The target is a PAS fold-4 domain-containing protein from an unclassified Bacillus, possibly just one domain of it: MMTLVSNSNLSLNKENQLINHVDLHEVFNNMAEGCYYLNSKMEFVFINKAAEAMIEKPKKELIGVCMWNALPNYVNTDVYHYYNKAYNEQKIQSFETITEYSLIPYEIKVIPDQNGILAIFSNISER

The starting design is a 63-residue minibinder: MSAEEARRRVKEYQEMLEEAGGRGSPLYPILKAIIEIQGPNLTVEQVKELIRQVKEEEEEEEQ

Structure prediction before any mutation:
Amino acid sequence: MMTLVSNSNLSLNKENQLINHVDLHEVFNNMAEGCYYLNSKMEFVFINKAAEAMIEKPKKELIGVCMWNALPNYVNTDVYHYYNKAYNEQKIQSFETITEYSLIPYEIKVIPDQNGILAIFSNISER
Amino acid sequence: MSAEEARRRVKEYQEMLEEAGGRGSPLYPILKAIIEIQGPNLTVEQVKELIRQVKEEEEEEEQ
């Protein structure tokens, strides 16, 4: 009778340790893309580090504040229009923005849900 | 990785999150954003761990 010897004594402990060290907030804040979420009152709920840098305001000054009060320069722009359209129509919007004060073109993708909108900023200078 | 394969991976992870639940957690929409933006750079096991973090936070709110 042949005795079978298991050749698989390898533990994936190192991979499990790496998986157990992945942190949701670190992933969110280390992304190159700027990202924030606005509730139904257009108040900031969460924002990552890249978006803080683009806005040039720390998140502690933004969280809980209506975007149109925190960033009044956007009220008469395409940003205001498409954010409200995305939420009111519950349809994804995508648009490009170029400002006189920034030489960096962005594509903004706005993804609504029933509680608000997610805005994602991508630098498109290399298109 | 091709753009088509990247989109398939994102869709797979979106479906994993939708099936797992955790919608009561403030971390749920953050993970949705991570999957949308960084999904092609994540492994299945990383996504499972991130989902676990979302659901752990939801369970704490229920108690």

The site spans a target helix bearing Leu24, Val27 and Phe28, the neighbouring Val22, Met31 and Glu33, and strands carrying Phe46, Lys109, Ile111, Leu118 and Ile120. The binder covers most of it with helix 2, while helix 3 meets target Val22 and Leu24. All structures and binding outcomes here are computed predictions, and none has been measured. Each mutant carries swaps in the binder and is compared with the parent, the best design so far.

What does p.Gln38His + p.Glu49Tyr do? Predicted affinity falls sharply. Gln38, on helix 2, lay against target Met31 and hydrogen-bonded to Glu33, whereas histidine only grazes them. On helix 3, Tyr49 keeps target Val22 and adds Asn20 and His21. The loss at 38 may be responsible, but neither swap is tested alone.

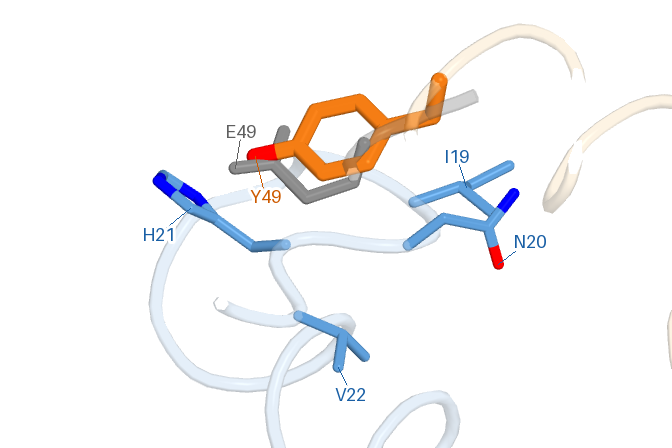
Binder p.Glu49Tyr beside target Asn20, His21 and Val22, with the old side chain gray, the new one orange and target residues blue. Each close-up shows one of several predicted models, with close polar atoms joined by dashes; the text follows the consensus of the predictions, so the two can differ.

How does p.Ala33Phe + p.Gln53Ile + p.Val54Ile fare? It is expected to be a much weaker binder. Ala33 rested on target Leu118, Gln53 hydrogen-bonded to the backbone of target Val22 and Leu24, and Val54 skimmed Leu24. The mutant cannot be placed reliably, so crowding by phenylalanine is only a guess.

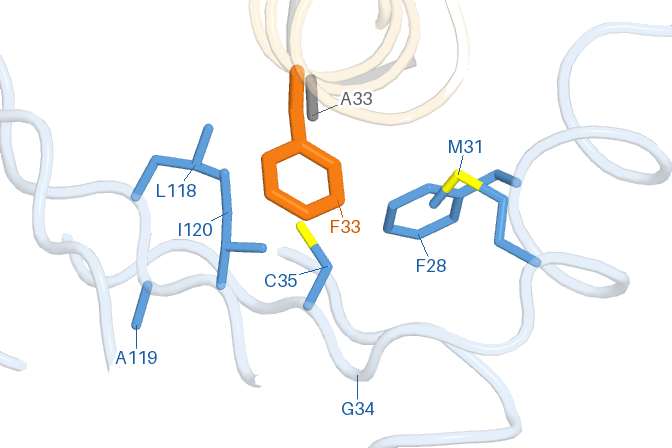
Binder p.Ala33Phe, overlaid on the parent's pose, near target Phe28, Cys35, Leu118 and Ile120.

What about p.Leu27Asp + p.Ile37Met + p.Leu50Phe? The combination is computed to be unfavorable. Asp27 stays on target Leu24 and hydrogen-bonds to His25, but Met37 gives up target Glu33. Phe50 retains target Leu24 while both it and binder Glu49 lose Val22, suggesting that the ring disturbs helix 3's fit.

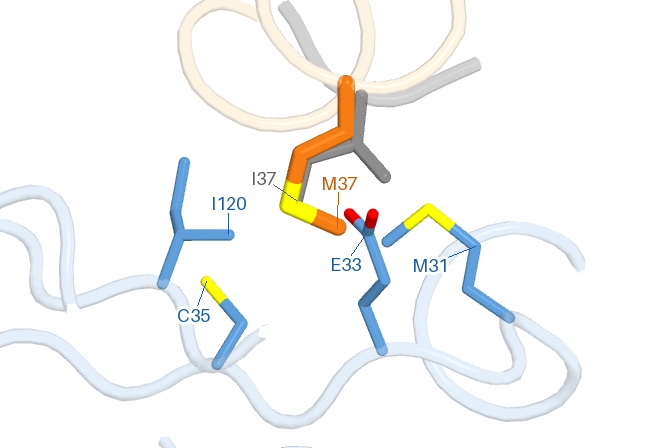
Binder p.Ile37Met with target Met31, Glu33, Cys35 and Ile120.

Does p.Ile34Val make a difference? Predicted affinity holds level, and the parent stays. Valine, one carbon smaller, reaches the same hydrophobic patch of target Leu24, Val27 and Phe28 from helix 2.

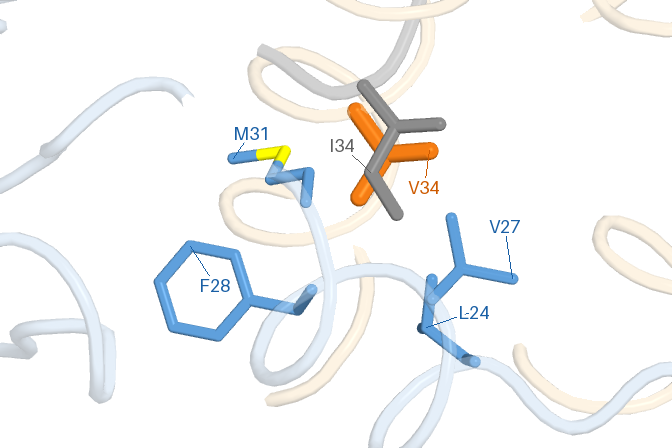
Binder p.Ile34Val facing target Leu24, Val27 and Phe28.

What follows from p.Ala33Ile + p.Gln38Phe? This mutant comes out far behind in the prediction. Ile33 adds target Ile120 to Leu118, while Phe38 keeps target Met31 but cannot hydrogen-bond to Glu33. Either bulk at 33 or the missing polar group could be costly.

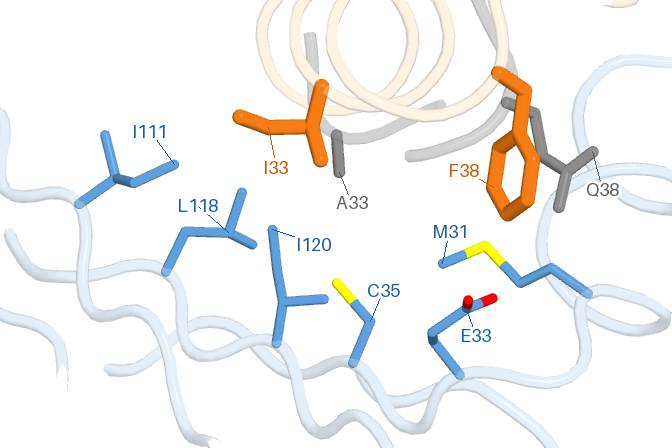
Binder p.Ala33Ile + p.Gln38Phe near target Met31, Glu33, Leu118 and Ile120.

Where does p.Ile30Met lead? Predicted affinity rises, and this mutant becomes the parent. Methionine on helix 2 keeps isoleucine's contacts with target Leu24, Phe28 and Phe46 and also reaches His25, while binder Glu36 gains target Ile120. A longer, flexible side chain probably fits better between these aromatic rings.

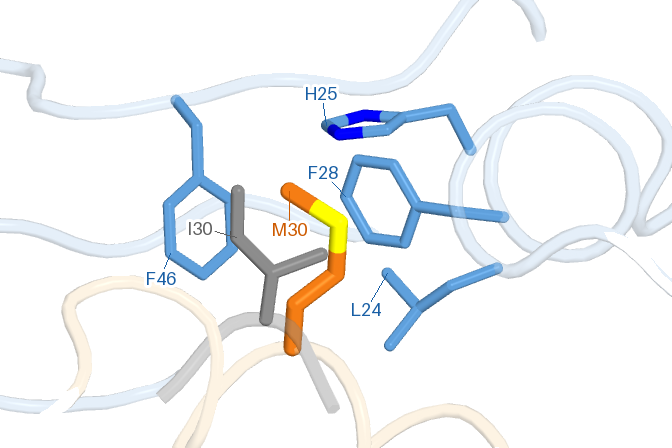
Binder p.Ile30Met among target Leu24, His25, Phe28 and Phe46.

Does p.Arg23Ser matter? It is computed to be neutral and is not kept. Neither arginine nor serine at this loop position makes lasting contact with the target.

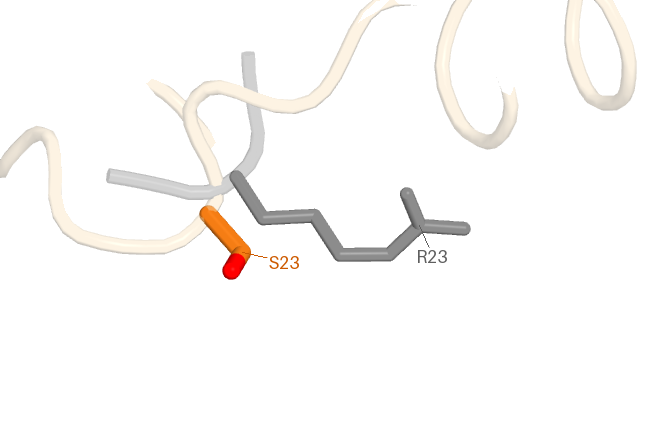
Binder p.Arg23Ser, with no target residue near enough to draw.

How does p.Pro29Ala + p.Ile37Val + p.Glu61Ala compare? It is expected to be a stronger binder and takes over as parent. Ala29 keeps target Tyr37 but leaves Phe46, Val37 keeps target Met31 and Glu33 but leaves Ile120, and position 61 stays clear of the interface. Binder Leu27 slips off target Leu24, while Pro26 gains target Val45 and Phe46 and the Gly24 backbone hydrogen-bonds to target Asn115. Helix 2 may have reseated, though no single swap can be credited.

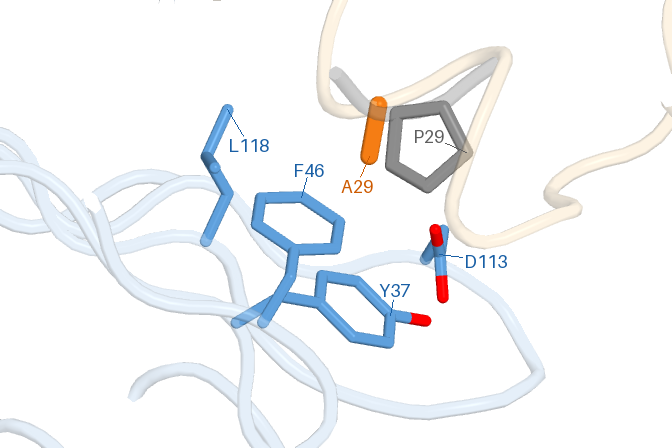
Binder p.Pro29Ala near target Tyr37 and Phe46.

And p.Arg23Ser in this parent? The prediction is essentially unchanged, so arginine stays. It only brushes target Asn115, and serine's loss of that touch seems to cost nothing.

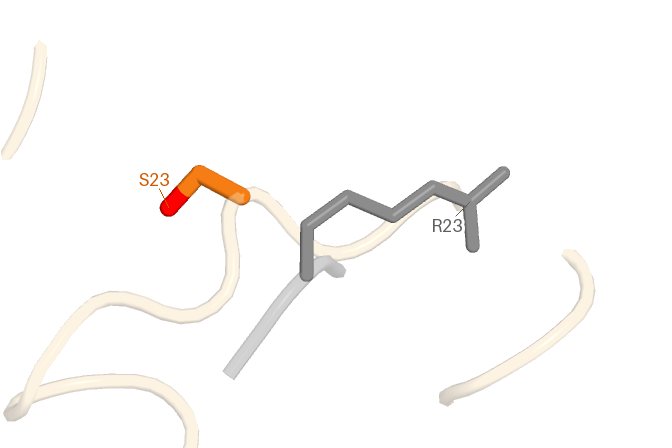
Binder p.Arg23Ser, with no target residue within drawing range.

What happens with p.Glu45Asp + p.Glu49Lys? The mutant ties with the parent in the prediction and is set aside. On helix 3, the shorter Asp45 loses target Asn20, while Lys49 hydrogen-bonds to that residue's backbone and keeps Val22. Binder Gln53 trades its bond to target Val22 for one to Asp23. This edge appears to tolerate either charge at 49.

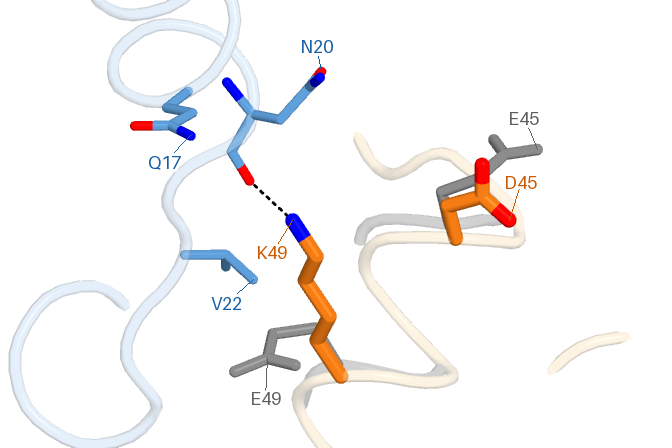
Binder p.Glu45Asp + p.Glu49Lys near target Gln17, Asn20 and Val22.

What is the effect of p.Glu45Tyr? Predicted affinity hardly moves, and the swap is dropped. Tyrosine loses glutamate's contact with target Asn20 and finds no other, again suggesting that this contact matters little.

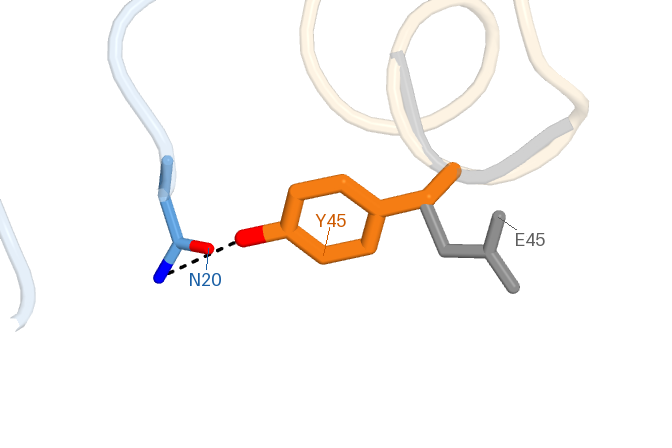
Binder p.Glu45Tyr near target Asn20.

How does p.Leu31Val + p.Ala33Leu + p.Glu57Gln turn out? It is expected to be a weaker binder. Val31 sits closer against target Leu24, and Leu33 adds target Cys35 and Phe46 to Leu118 and Ile120. On helix 3, Gln57 loses glutamate's hydrogen bond to target His25, and Val54 leaves target Leu24. Bulk at 33 may wedge the binder out of position.

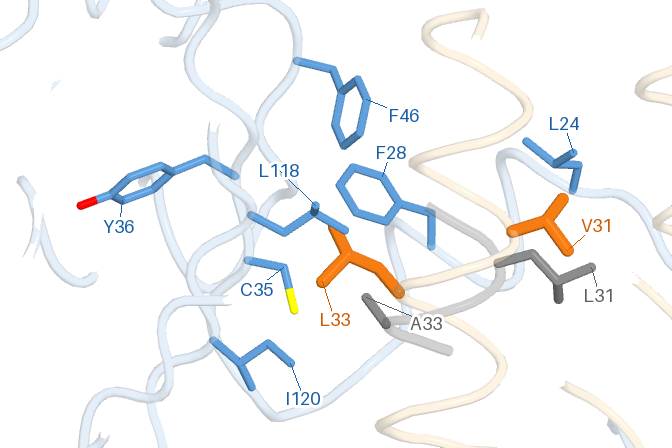
Binder p.Leu31Val + p.Ala33Leu near target Leu24, Cys35, Phe46, Leu118 and Ile120.

What does p.Gln53Phe bring? It is computed to be roughly neutral and is not adopted. The ring stays against target Leu24 but forfeits the backbone hydrogen bonds to Val22 and Leu24, and binder Glu57 loses target His25. New contacts, from binder Glu49 to target His21 and binder Val37 to target Ile120, may compensate.

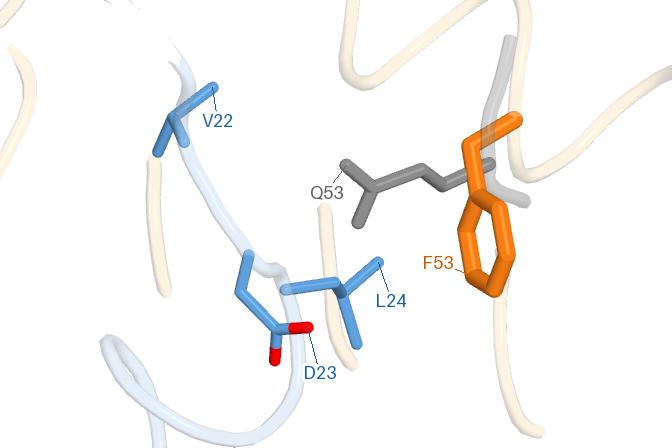
Binder p.Gln53Phe beside target Val22, Asp23 and Leu24.

What comes of p.Leu27Ala + p.Lys32Tyr? The pair is computed to be favorable and gives the new parent. Ala27 sheds leucine's marginal contact with target Leu24 and His25. Tyr32 lies against target Ile111 and Leu118, which lysine only skimmed, and a ring plausibly covers these hydrophobic strand residues better. Binder Arg23 now engages target Pro112, Asp113 and Gln114. The two swaps' shares remain unknown.

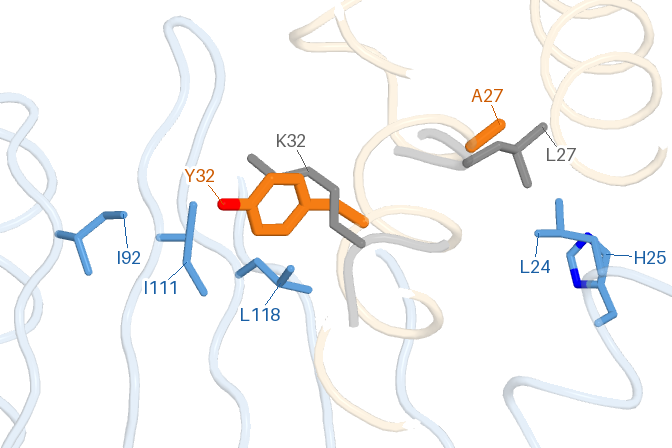
Binder p.Leu27Ala + p.Lys32Tyr with target Leu24, His25, Ile111 and Leu118.

What about p.Gln46Ala + p.Leu50Tyr, both on helix 3? Predicted affinity falls. Ala46 loses target Val22, and Tyr50 exchanges Val22 for Val27 while keeping Leu24. Binder Glu49 also leaves Val22, so uncovering that hydrophobic residue may explain the decline.

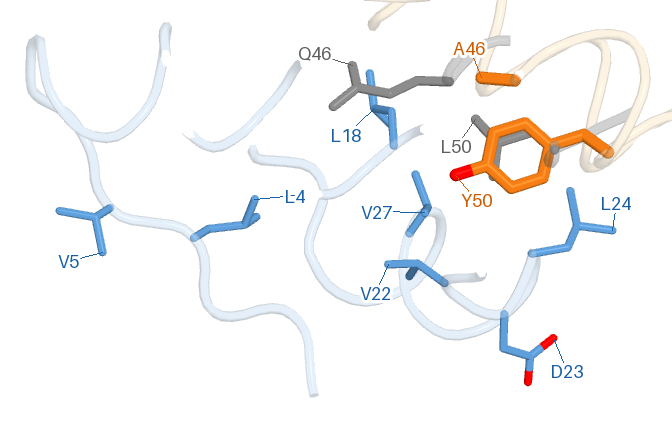
Binder p.Gln46Ala + p.Leu50Tyr near target Val22, Leu24 and Val27.

How does p.Arg23Ile + p.Leu31Phe perform? It is expected to bind far more weakly. Arg23 hydrogen-bonded to the backbone of target Pro112, lay against Asp113 and used its own backbone to bond to Gln114. Isoleucine merely grazes Gln114. Phe31 loosens the contact with target Leu24, and binder Ile34 loses target Met31. Arginine, earlier dispensable, may matter now that it is engaged, but phenylalanine could also be responsible.

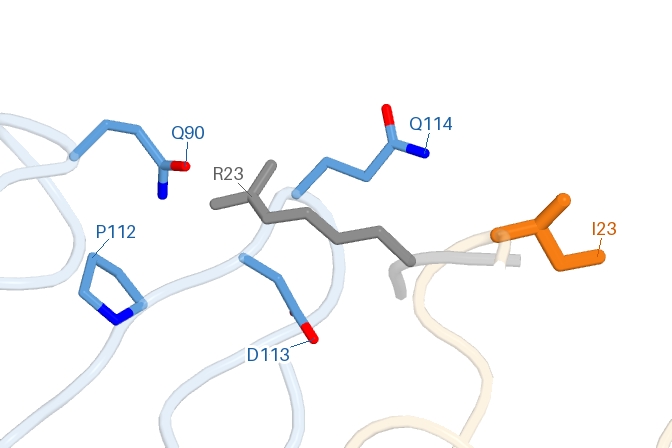
Binder p.Arg23Ile near target Pro112, Asp113 and Gln114.

Does p.Glu36Tyr shift anything? It comes out even in the prediction, and glutamate remains. Tyrosine on helix 2 replaces the salt bridge to target Lys109 with packing against that residue and keeps Ile120, apparently a fair exchange.

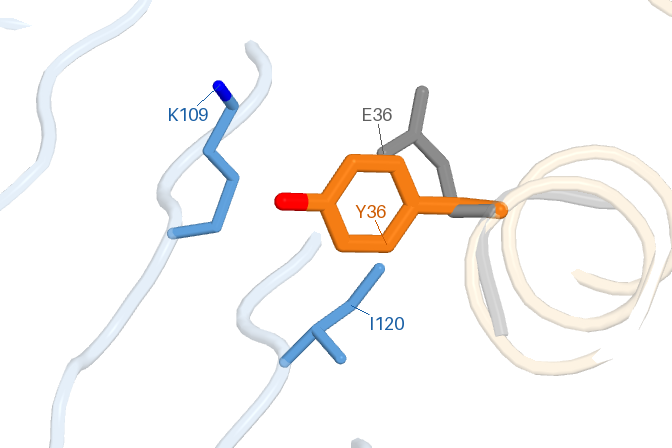
Binder p.Glu36Tyr with target Lys109 and Ile120.

What results from p.Gly24Tyr + p.Ala33Tyr + p.Gln53His? The set is computed to be strongly unfavorable. In the loop, Tyr24 keeps its backbone bond to target Asn115 and adds Gln114, but Arg23 loses its hold on the target. Tyr33 spreads to target Phe28, Met31 and Cys35 and hydrogen-bonds to Asn48 and the Glu33 backbone. His53 loses glutamine's hydrogen bonds, a loss tolerated with phenylalanine. Crowding at 33 or a displaced loop seems the likelier cause.

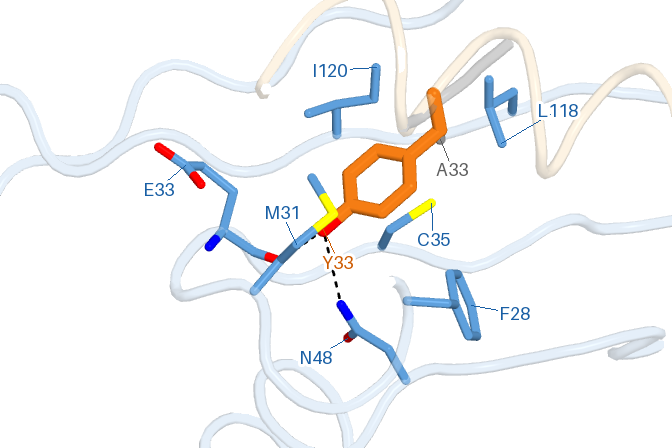
Binder p.Ala33Tyr among target Phe28, Met31, Glu33, Cys35, Asn48 and Ile120.

Where does p.Arg23Glu + p.Gly24Asp + p.Leu50Phe land? It comes out behind in the prediction. Glu23 loses arginine's hydrogen bonds and may be repelled by target Asp113, though Asp24 still bonds to target Asn115. Phe50 adds target Val27 to Val22 and Leu24, but binder Gln46 and Glu49 both leave Val22. Either region could account for the drop.

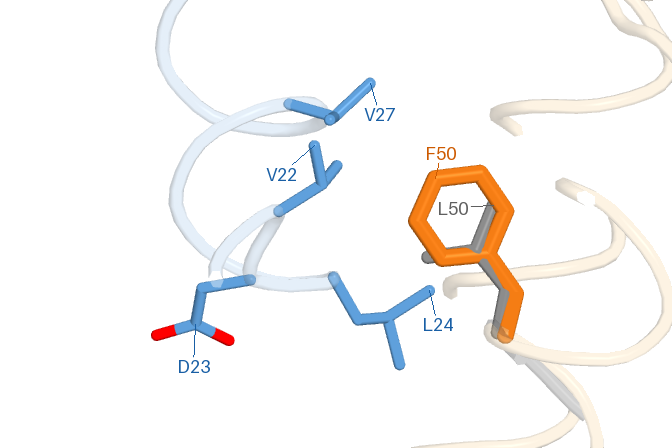
Binder p.Leu50Phe beside target Val22, Leu24 and Val27.

The best design overall carries p.Leu27Ala + p.Pro29Ala + p.Ile30Met + p.Lys32Tyr + p.Ile37Val + p.Glu61Ala. It is predicted to bind far more strongly than the start, with a confidently modelled interface: MSAEEARRRVKEYQEMLEEAGGRGSPAYAMLYAIIEVQGPNLTVEQVKELIRQVKEEEEEAEQ

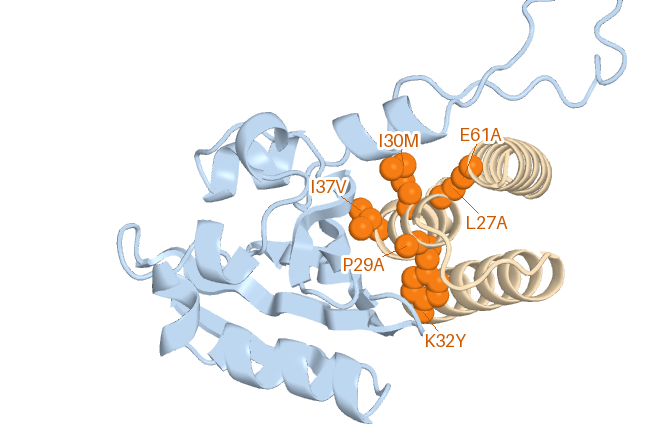
The final complex, with the target pale blue, the binder pale orange and side chains differing from the start as orange spheres.

What does this target want from a binder? The predictions favor a close hydrophobic fit along helix 2. That means methionine at 30 against target Leu24, His25, Phe28 and Phe46, the only gain isolated to one swap, and isoleucine or valine at 34 over target Leu24, Val27 and Phe28. With less certainty, they favor tyrosine at 32 over target Ile111 and Leu118, small residues at 27, 29 and 37, and Gln38 beside target Met31. They also favor Leu50 with its neighbours covering target Val22, and Arg23 and Gly24 meeting the target loop from Pro112 to Asn115. Positions 36, 45 and 53 tolerate some variation.

The predictions suggest avoiding anything larger than alanine at 33, aromatic rings at 38 or 50, and replacing Arg23 once it is engaged. Every such mutant falls behind, although each also carries other swaps. Extra contacts alone do not ensure higher predicted affinity.